Mutational analysis of a minibinder designed against FlhC

The starting design was a 64-residue minibinder, two helices joined by an aspartate-rich loop, lying against the flagellar transcriptional activator FlhC from Chromatiaceae. All structures described here were predicted, and the effects on binding were computed from those models rather than measured.

Target sequence: MPDPHLARHDAETLALALLRHGARVGVVHWATGLKSTVLAGWYRQLHGRAPPRGPLPDSAGSMIRTRTEHAAASLFGVVYAEHRRDGALGRMIDPQGLVRAYELYLALIDGPHAGVLGINQAWIVARDLRAGLAAIAWCPSCEAPYIAMRDAILIGCPLCALYARAGGRVSPRRAGHSDATSR

Starting binder sequence: QDEYEAELKRAMEELRGYVAEIFDDDDDDDDGDGDAERRRAWARRYKPAIDRFMDSYFKWELAQ

Computed backbone of the complex, before any changes:
Amino acid sequence: MPDPHLARHDAETLALALLRHGARVGVVHWATGLKSTVLAGWYRQLHGRAPPRGPLPDSAGSMIRTRTEHAAASLFGVVYAEHRRDGALGRMIDPQGLVRAYELYLALIDGPHAGVLGINQAWIVARDLRAGLAAIAWCPSCEAPYIAMRDAILIGCPLCALYARAGGRVSPRRAGHSDATSR
Amino acid sequence: QDEYEAELKRAMEELRGYVAEIFDDDDDDDDGDGDAERRRAWARRYKPAIDRFMDSYFKWELAQ
Repeated sequence: MPDPHLARHDAETLALALLRHGARVGVVHWATGLKSTVLAGWYRQLHGRAPPRGPLPDSAGSMIRTRTEHAAASLFGVVYAEHRRDGALGRMIDPQGLVRAYELYLALIDGPHAGVLGINQAWIVARDLRAGLAAIAWCPSCEAPYIAMRDAILIGCPLCALYARAGGRVSPRRAGHSDATSR
Repeated sequence: QDEYEAELKRAMEELRGYVAEIFDDDDDDDDGDGDAERRRAWARRYKPAIDRFMDSYFKWELAQ
């Protein structure tokens, strides 16, 4: 039977990690079991303001509205899914696994883009991956992994979509060569 | 261990290079026009870089 003092310490350590990233009190309560009033107080101490209120988005598909957001969510989702492949325990949302995957994501995305995906959005991606409302897909054109989301605003590979937006509309080799088979 | 950590750092730096290109540079006049074939060639290396990074991370984590 685990030592209650050690379990409390672990829960508090996890709670502070989540709160430092700006996680909603409800997410932290779910992850740790600590009382919401305690967590709200800690949030105020860490951020100098009250924790935000209001609902989180219903789904990753409705939350992600730009190709840049889709690319960021896809990077996190791939890291999170790969992180959870180390056994049967990787099939459930593990709050410590979520924090580790998010911190890996932050280490990869580097400074100027850190705010593109917040911890609350990462939680929604992780939740939807677990529930089967999102899945890792591979682009048939460029083979990059991304998240495919049910009932999504954005469909298809975000890397290809970002390239098409970037100005040079030279025919992609697959698309142009297919059209030019009559050469 | 030290060898696992060194390998993880190398794999991380490689992957960070690819990620930086996804989220565009502030210098959009560098190669913001992007050759479609160049972007696709880049993307084909992106997944193996993810796989190498994650494998290195798991090995490092288990060695702790």

The binder's first helix laid L15, V19 and F23 along a largely hydrophobic surface that included target residues A71, L75, L108 and I109. Its second helix ran from target Y163 and C142, past P145 and V78, to H83 and R100. Throughout, mutations and residues numbered up to 64 belong to the binder, and higher numbers to the target.

The first variant was V19D+A36Q. V19 had packed against target L75, L108 and I109, while A36 had no stable contact. The modelled interface deteriorated sharply, and the binder could no longer be placed with confidence. Burying a carboxylate among aliphatic side chains is costly, which made V19D the likelier cause, although the mutations were not separated.

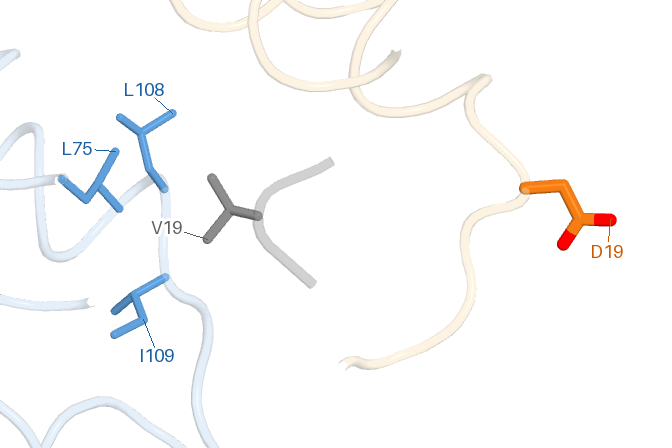
V19D, overlaid on the earlier pose beside L75, L108 and I109, with the old side chain in gray, the new one in orange and target residues in blue. Dashes in these pictures mark polar contacts in a single prediction; a bond that most other predictions lack is treated as absent in the text.

K47R altered a second-helix lysine that rested on target W138 and P145. The modelled interface improved, and this variant became the best design so far. The pose shifted, but arginine kept the same partners. Its flat guanidinium group may suit tryptophan and proline rings better than the lysine amine does, though the contacts alone did not explain the gain.

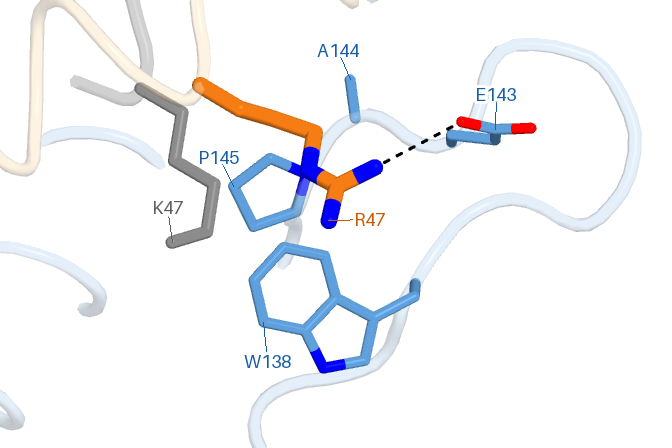
K47R with target W138, E143, A144 and P145.

D33P+R39F was built on that design. D33, in the loop, had no lasting contact, and R39, early in the second helix, lay against target Y163. Again the modelled interface improved, and both mutations were carried forward. In a shifted pose, F39 packed on C142, L159, C160, Y163 and V170, and binder R44 gained packing against E143. The ring probably filled a nonpolar recess that arginine had used poorly. P33 remained out of contact, but may have contributed by stiffening the loop.

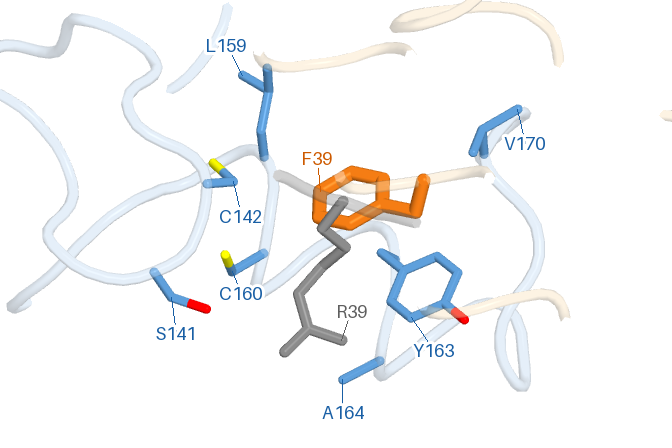
R39F among target C142, L159, C160, Y163 and V170.

D28G removed a loop side chain that only grazed target R169 and S171. The modelled interface was essentially unchanged, and the mutation was not kept. Glycine brushed A166 instead, suggesting that this aspartate had contributed little.

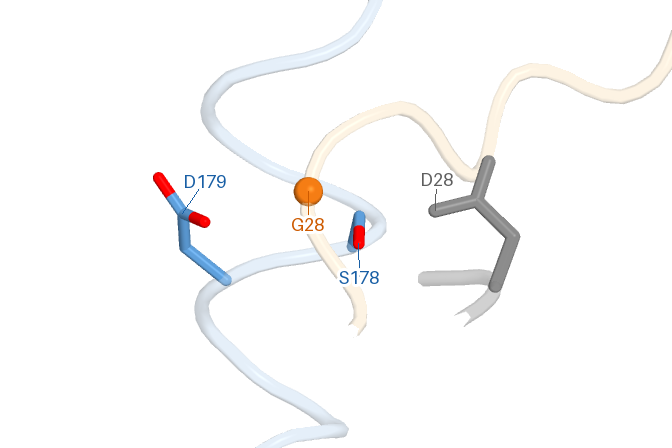
D28G near target S178 and D179, with the old binder overlaid on the new pose.

In I22L+D35N+R44E, the first-helix I22 had touched target L159, D35 had made a backbone hydrogen bond to Y163, and R44 had formed a salt bridge with E143. A large deterioration of the modelled interface followed. L22 reached L162 as well as L159, but N35 and E44 made no steady contact, and the displaced binder lost interactions at A36, A43 and Y46. Turning an attraction to E143 into a repulsion was a plausible cause, though not an isolated one.

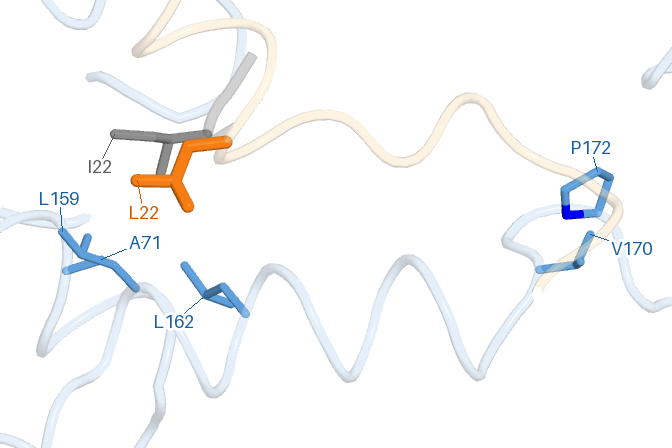
I22L with target A71, L159, L162, V170 and P172.

Y46A truncated a tyrosine in the middle of the second helix that packed on target P145 and L159. The modelled interface deteriorated severely, leaving no reliable pose. A methyl group presumably could not span the space between these residues.

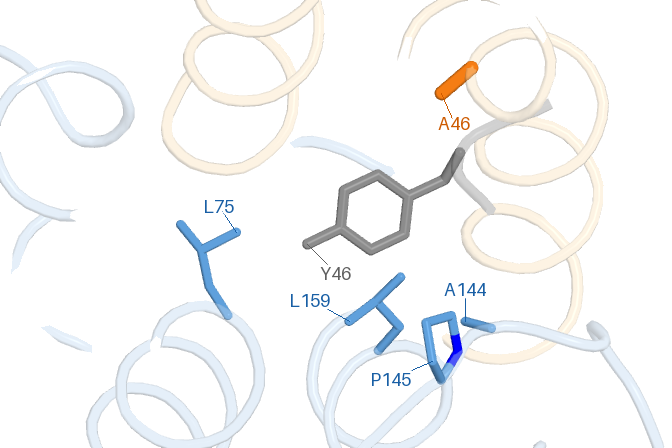
Y46A, overlaid on the earlier pose, with target L75, A144, P145 and L159.

The next variant was F23V+D35S. At the end of the first helix, F23 had packed against target T68, A71, A72, I109 and H113, with a backbone hydrogen bond to H113, and D35 had bonded to Y163. Here the modelled interface deteriorated greatly. The pose moved, and valine retained I109 and H113 but lost T68, A71 and A72, while R44 stopped packing on E143. Since S35 kept the backbone bond to Y163 and added a further hydrogen bond, the partly emptied phenylalanine pocket seemed the better explanation.

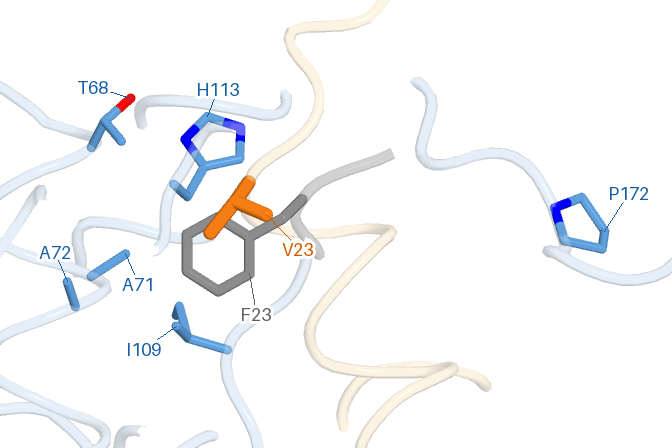
F23V with target T68, A71, A72, I109 and H113.

L15Y+R16V+M54V involved both helices. L15 and R16 had packed on target L108, with R16 also bonding to the A107 backbone and pairing with D110, while M54 lay on V79 and E82. The modelled interface deteriorated so far that no dependable pose emerged. Valine cannot reproduce arginine's polar bonds or methionine's reach, and tyrosine may have crowded L108, but the individual effects were unresolved.

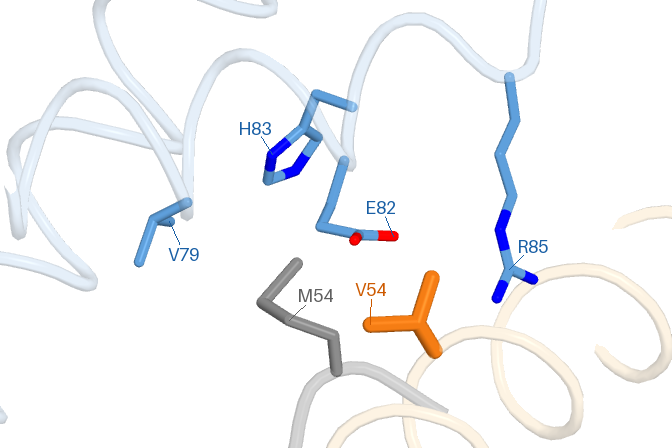
M54V, overlaid on the earlier pose, with target V79, E82, H83 and R85.

Y46L put an aliphatic side chain in place of the tyrosine lying on target P145 and L159. The result was a steep deterioration of the modelled interface. Leucine only skimmed A144 and L159, and in the altered pose R44 lost its salt bridge to E143, although binder Y57 gained contact with H83. Hydrophobic character alone was apparently insufficient here.

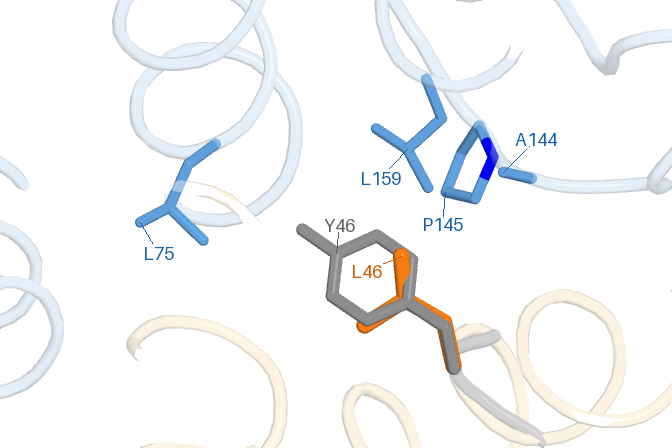
Y46L with target L75, A144, P145 and L159.

Y46F removed just the hydroxyl from the same tyrosine between target P145 and L159. The modelled interface deteriorated heavily. Phenylalanine held L159 but lost P145, while Y57 again picked up H83. No hydrogen bond had been seen for the hydroxyl, so the size of the effect was not fully explained. Taken with the alanine and leucine variants, it suggested that the whole tyrosine was needed to reach P145.

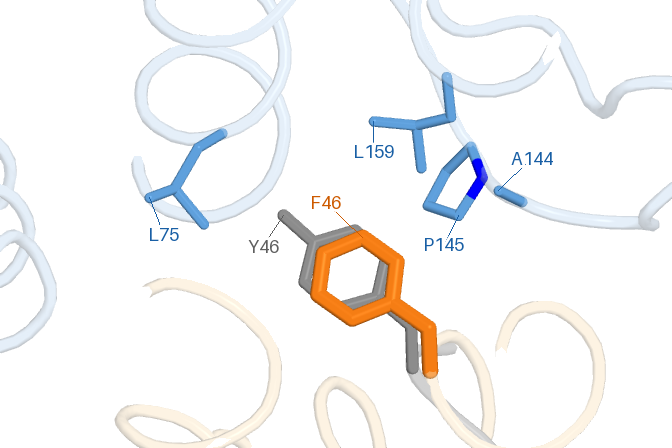
Y46F with target L75, A144, P145 and L159.

F23Y+R40M+F53Y changed the phenylalanine in the pocket around target A71, an arginine at the edge of S141, and a second-helix phenylalanine on L104 and L108. The modelled interface deteriorated. M40 packed on S141 and C142, and Y53 added a hydrogen bond to the L104 backbone. However, Y23 lost A71, A72 and the backbone bond to H113, and R44 disengaged from E143. These losses may have outweighed the gains, with the hydroxyl at position 23 fitting poorly beside the alanines.

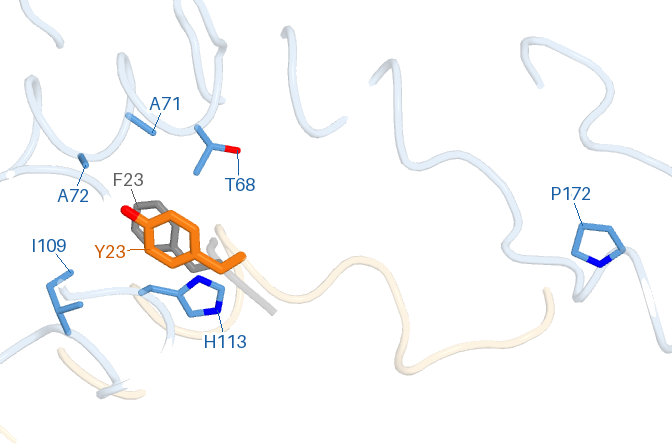
F23Y with target T68, A71, A72, I109 and H113.

D35S+A36E+F39Y concerned the start of the second helix, where D35 and A36 made backbone hydrogen bonds to target Y163 and F39 occupied the recess by L159 and C160. The modelled interface improved, making this the best design so far. Y39 hydrogen-bonded to the backbones of L159 and C160 and packed on C160, Y163 and P172. E36 preserved the bond to Y163, S35 touched the target only lightly, and R44 gained packing on C142. A ring that also satisfied backbone polar groups offered a reasonable explanation, but the gain belonged to the mutations as a set.

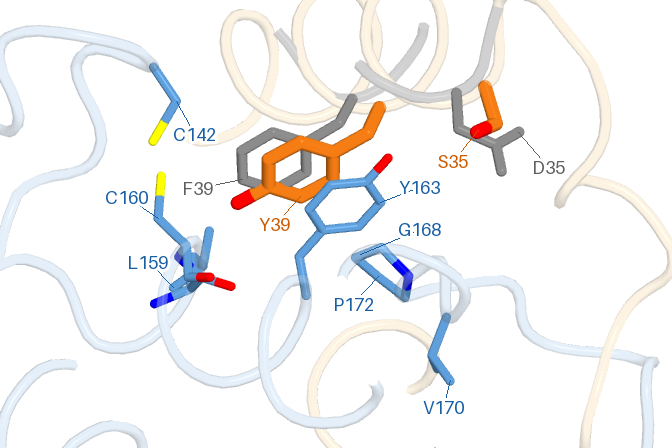
F39Y and D35S with target C142, L159, C160, Y163, G168 and P172.

From this new background came F23L+A43V. F23 had filled its pocket between target T68 and H113, and A43, on the second helix, had sat against C142. The modelled interface deteriorated drastically, and the binder's position became uncertain. Leucine may have underfilled one site while valine crowded the other.

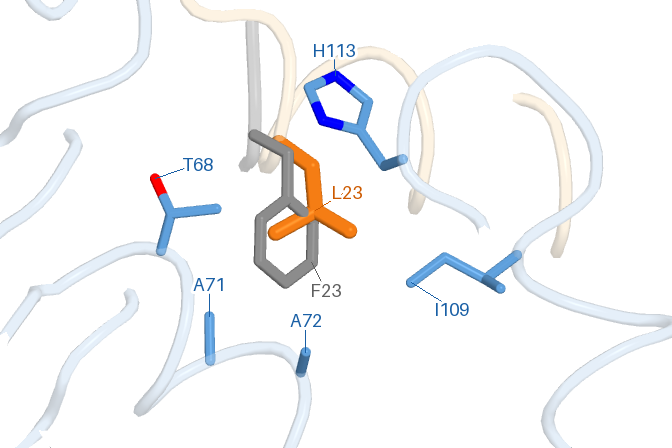
F23L with target T68, A71, A72, I109 and H113.

D24N+D26E+A43V paired the substitution beside target C142 with two in the loop, where D24 made a backbone hydrogen bond to R174 and D26 grazed the same arginine. There was a large deterioration in the modelled interface. V43 still touched C142, but the pose shifted and neither new loop residue held a contact. Binder D31 lost its salt bridge with R169, and R44 its bond to the S141 backbone. The acidic loop appeared to have slipped from this arginine-rich stretch of the target.

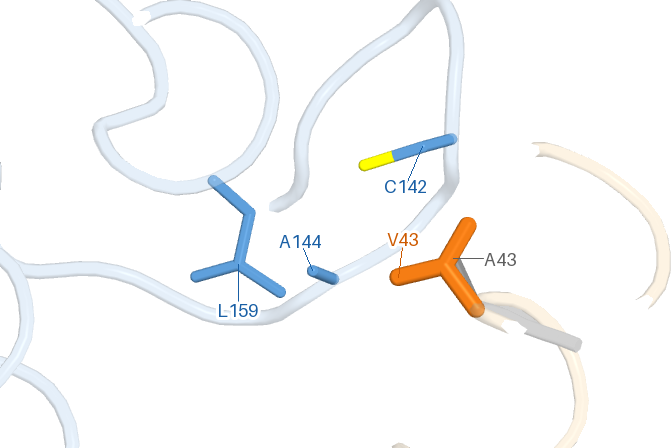
A43V in D24N+D26E+A43V, with target C142, A144 and L159.

In V19L+I22V+Y39R, the original residues had contacted the target's L75, L108 and I109 patch, L159, and the recess around C160, respectively. The modelled interface deteriorated strongly, with no trustworthy pose. Arginine at position 39 had been compatible with a pose in the starting design, so losing the ring was probably not the whole cause. Resizing the first-helix side chains may also have disturbed the fit.

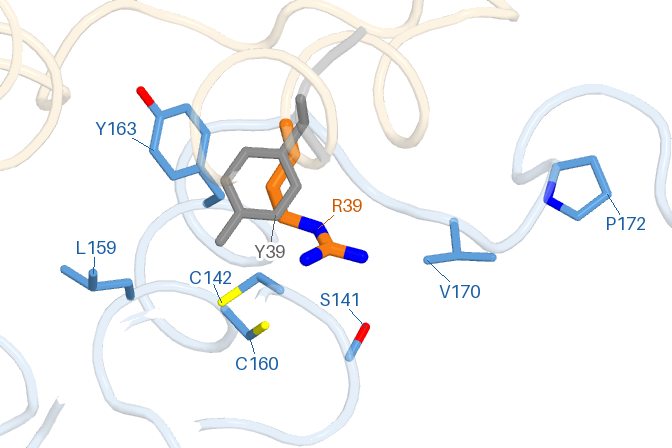
Y39R with target C142, L159, C160, Y163 and P172.

D26E+A43V again altered the light contact with target R174 and the packing on C142, this time retaining D24. The modelled interface deteriorated, though less than when D24N was included. V43 remained on C142, E26 made no stable contact, and D31 again parted from R169. The comparison implied that D24 helped to secure the loop, at least in this background.

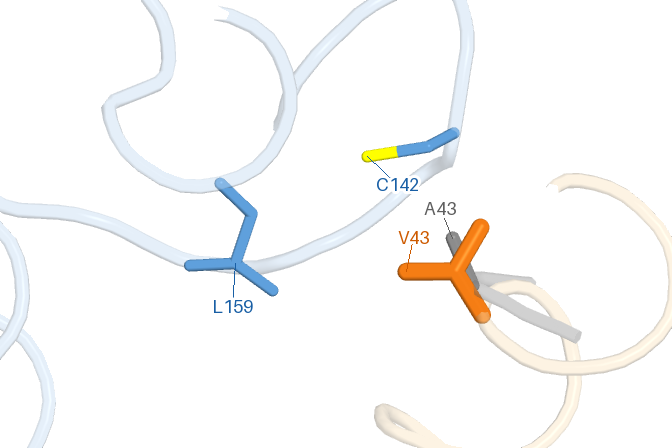
A43V in D26E+A43V, with target C142 and L159.

M12Q+A43V combined the change at the alanine facing target C142 with one at a first-helix methionine that scarcely reached L108. This variant also made the modelled interface deteriorate. Q12 remained peripheral, near A107 and L108, and V43 kept C142, but the neighbouring R44 lost it. A43V was never tested alone, yet every variant containing it fared worse, consistent with a branched side chain being too bulky there.

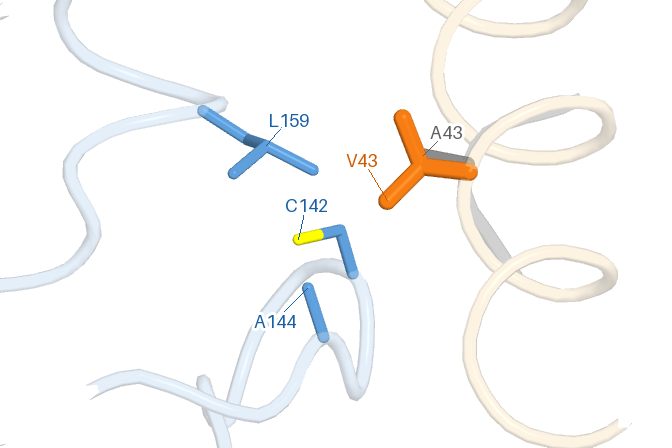
A43V in M12Q+A43V, with target C142, A144 and L159.

L15D+F23W+D27E changed the leucine on target L108, the phenylalanine in the A71 pocket, and a loop aspartate loosely touching the stretch from R174 to H177. The modelled interface deteriorated profoundly, and no pose could be assigned with confidence. A charge against L108 and an oversized ring in the pocket were both credible causes.

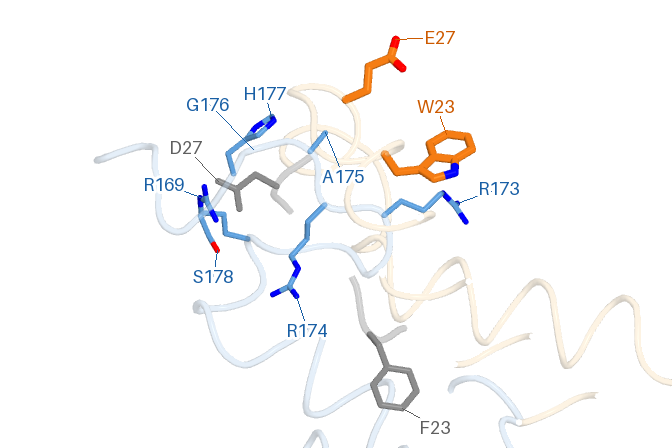
F23W and D27E, overlaid on the earlier pose, with target R169 and R173 to S178.

The best design overall was therefore the one produced by D35S+A36E+F39Y, which differed from the start by D33P+D35S+A36E+R39Y+K47R. Its modelled interface was confidently predicted and greatly improved over that of the starting design.

Final binder sequence: QDEYEAELKRAMEELRGYVAEIFDDDDDDDDGPGSEERYRAWARRYRPAIDRFMDSYFKWELAQ

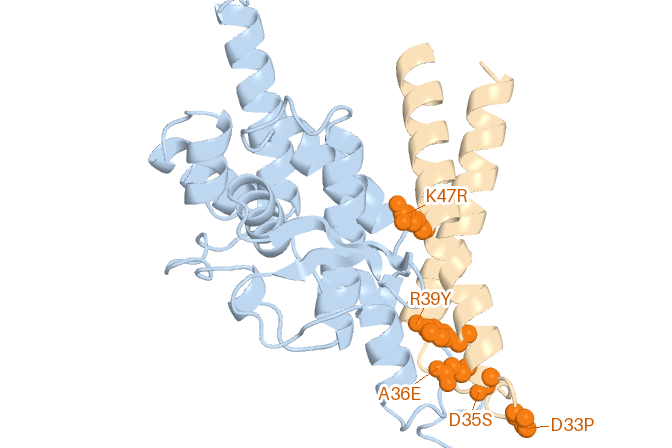
The final complex, with the target in pale blue, the binder in pale orange and side chains differing from the start as orange spheres.

Against this target, the predictions favored a hydrophobic first helix, with L15 and V19 on the surface around L108, I22 on L159, and phenylalanine at position 23 beside A71 and A72. On the second helix they favored tyrosine at 46 against P145 and L159, arginine at 47 on W138, and an aromatic residue at 39, with tyrosine able to bond to the target backbone. I50, F53 and M54 extended the nonpolar face, though their individual importance was not established.

With less certainty, because the evidence came from combined mutations, the predictions also favored alanine at 43 against C142, arginine at 44 near E143, and loop aspartates at 24 and 31 facing R174 and R169. They argued against charges in the first helix's hydrophobic face, an acid opposite E143, added bulk at 43, and any of the tested replacements for F23 or Y46.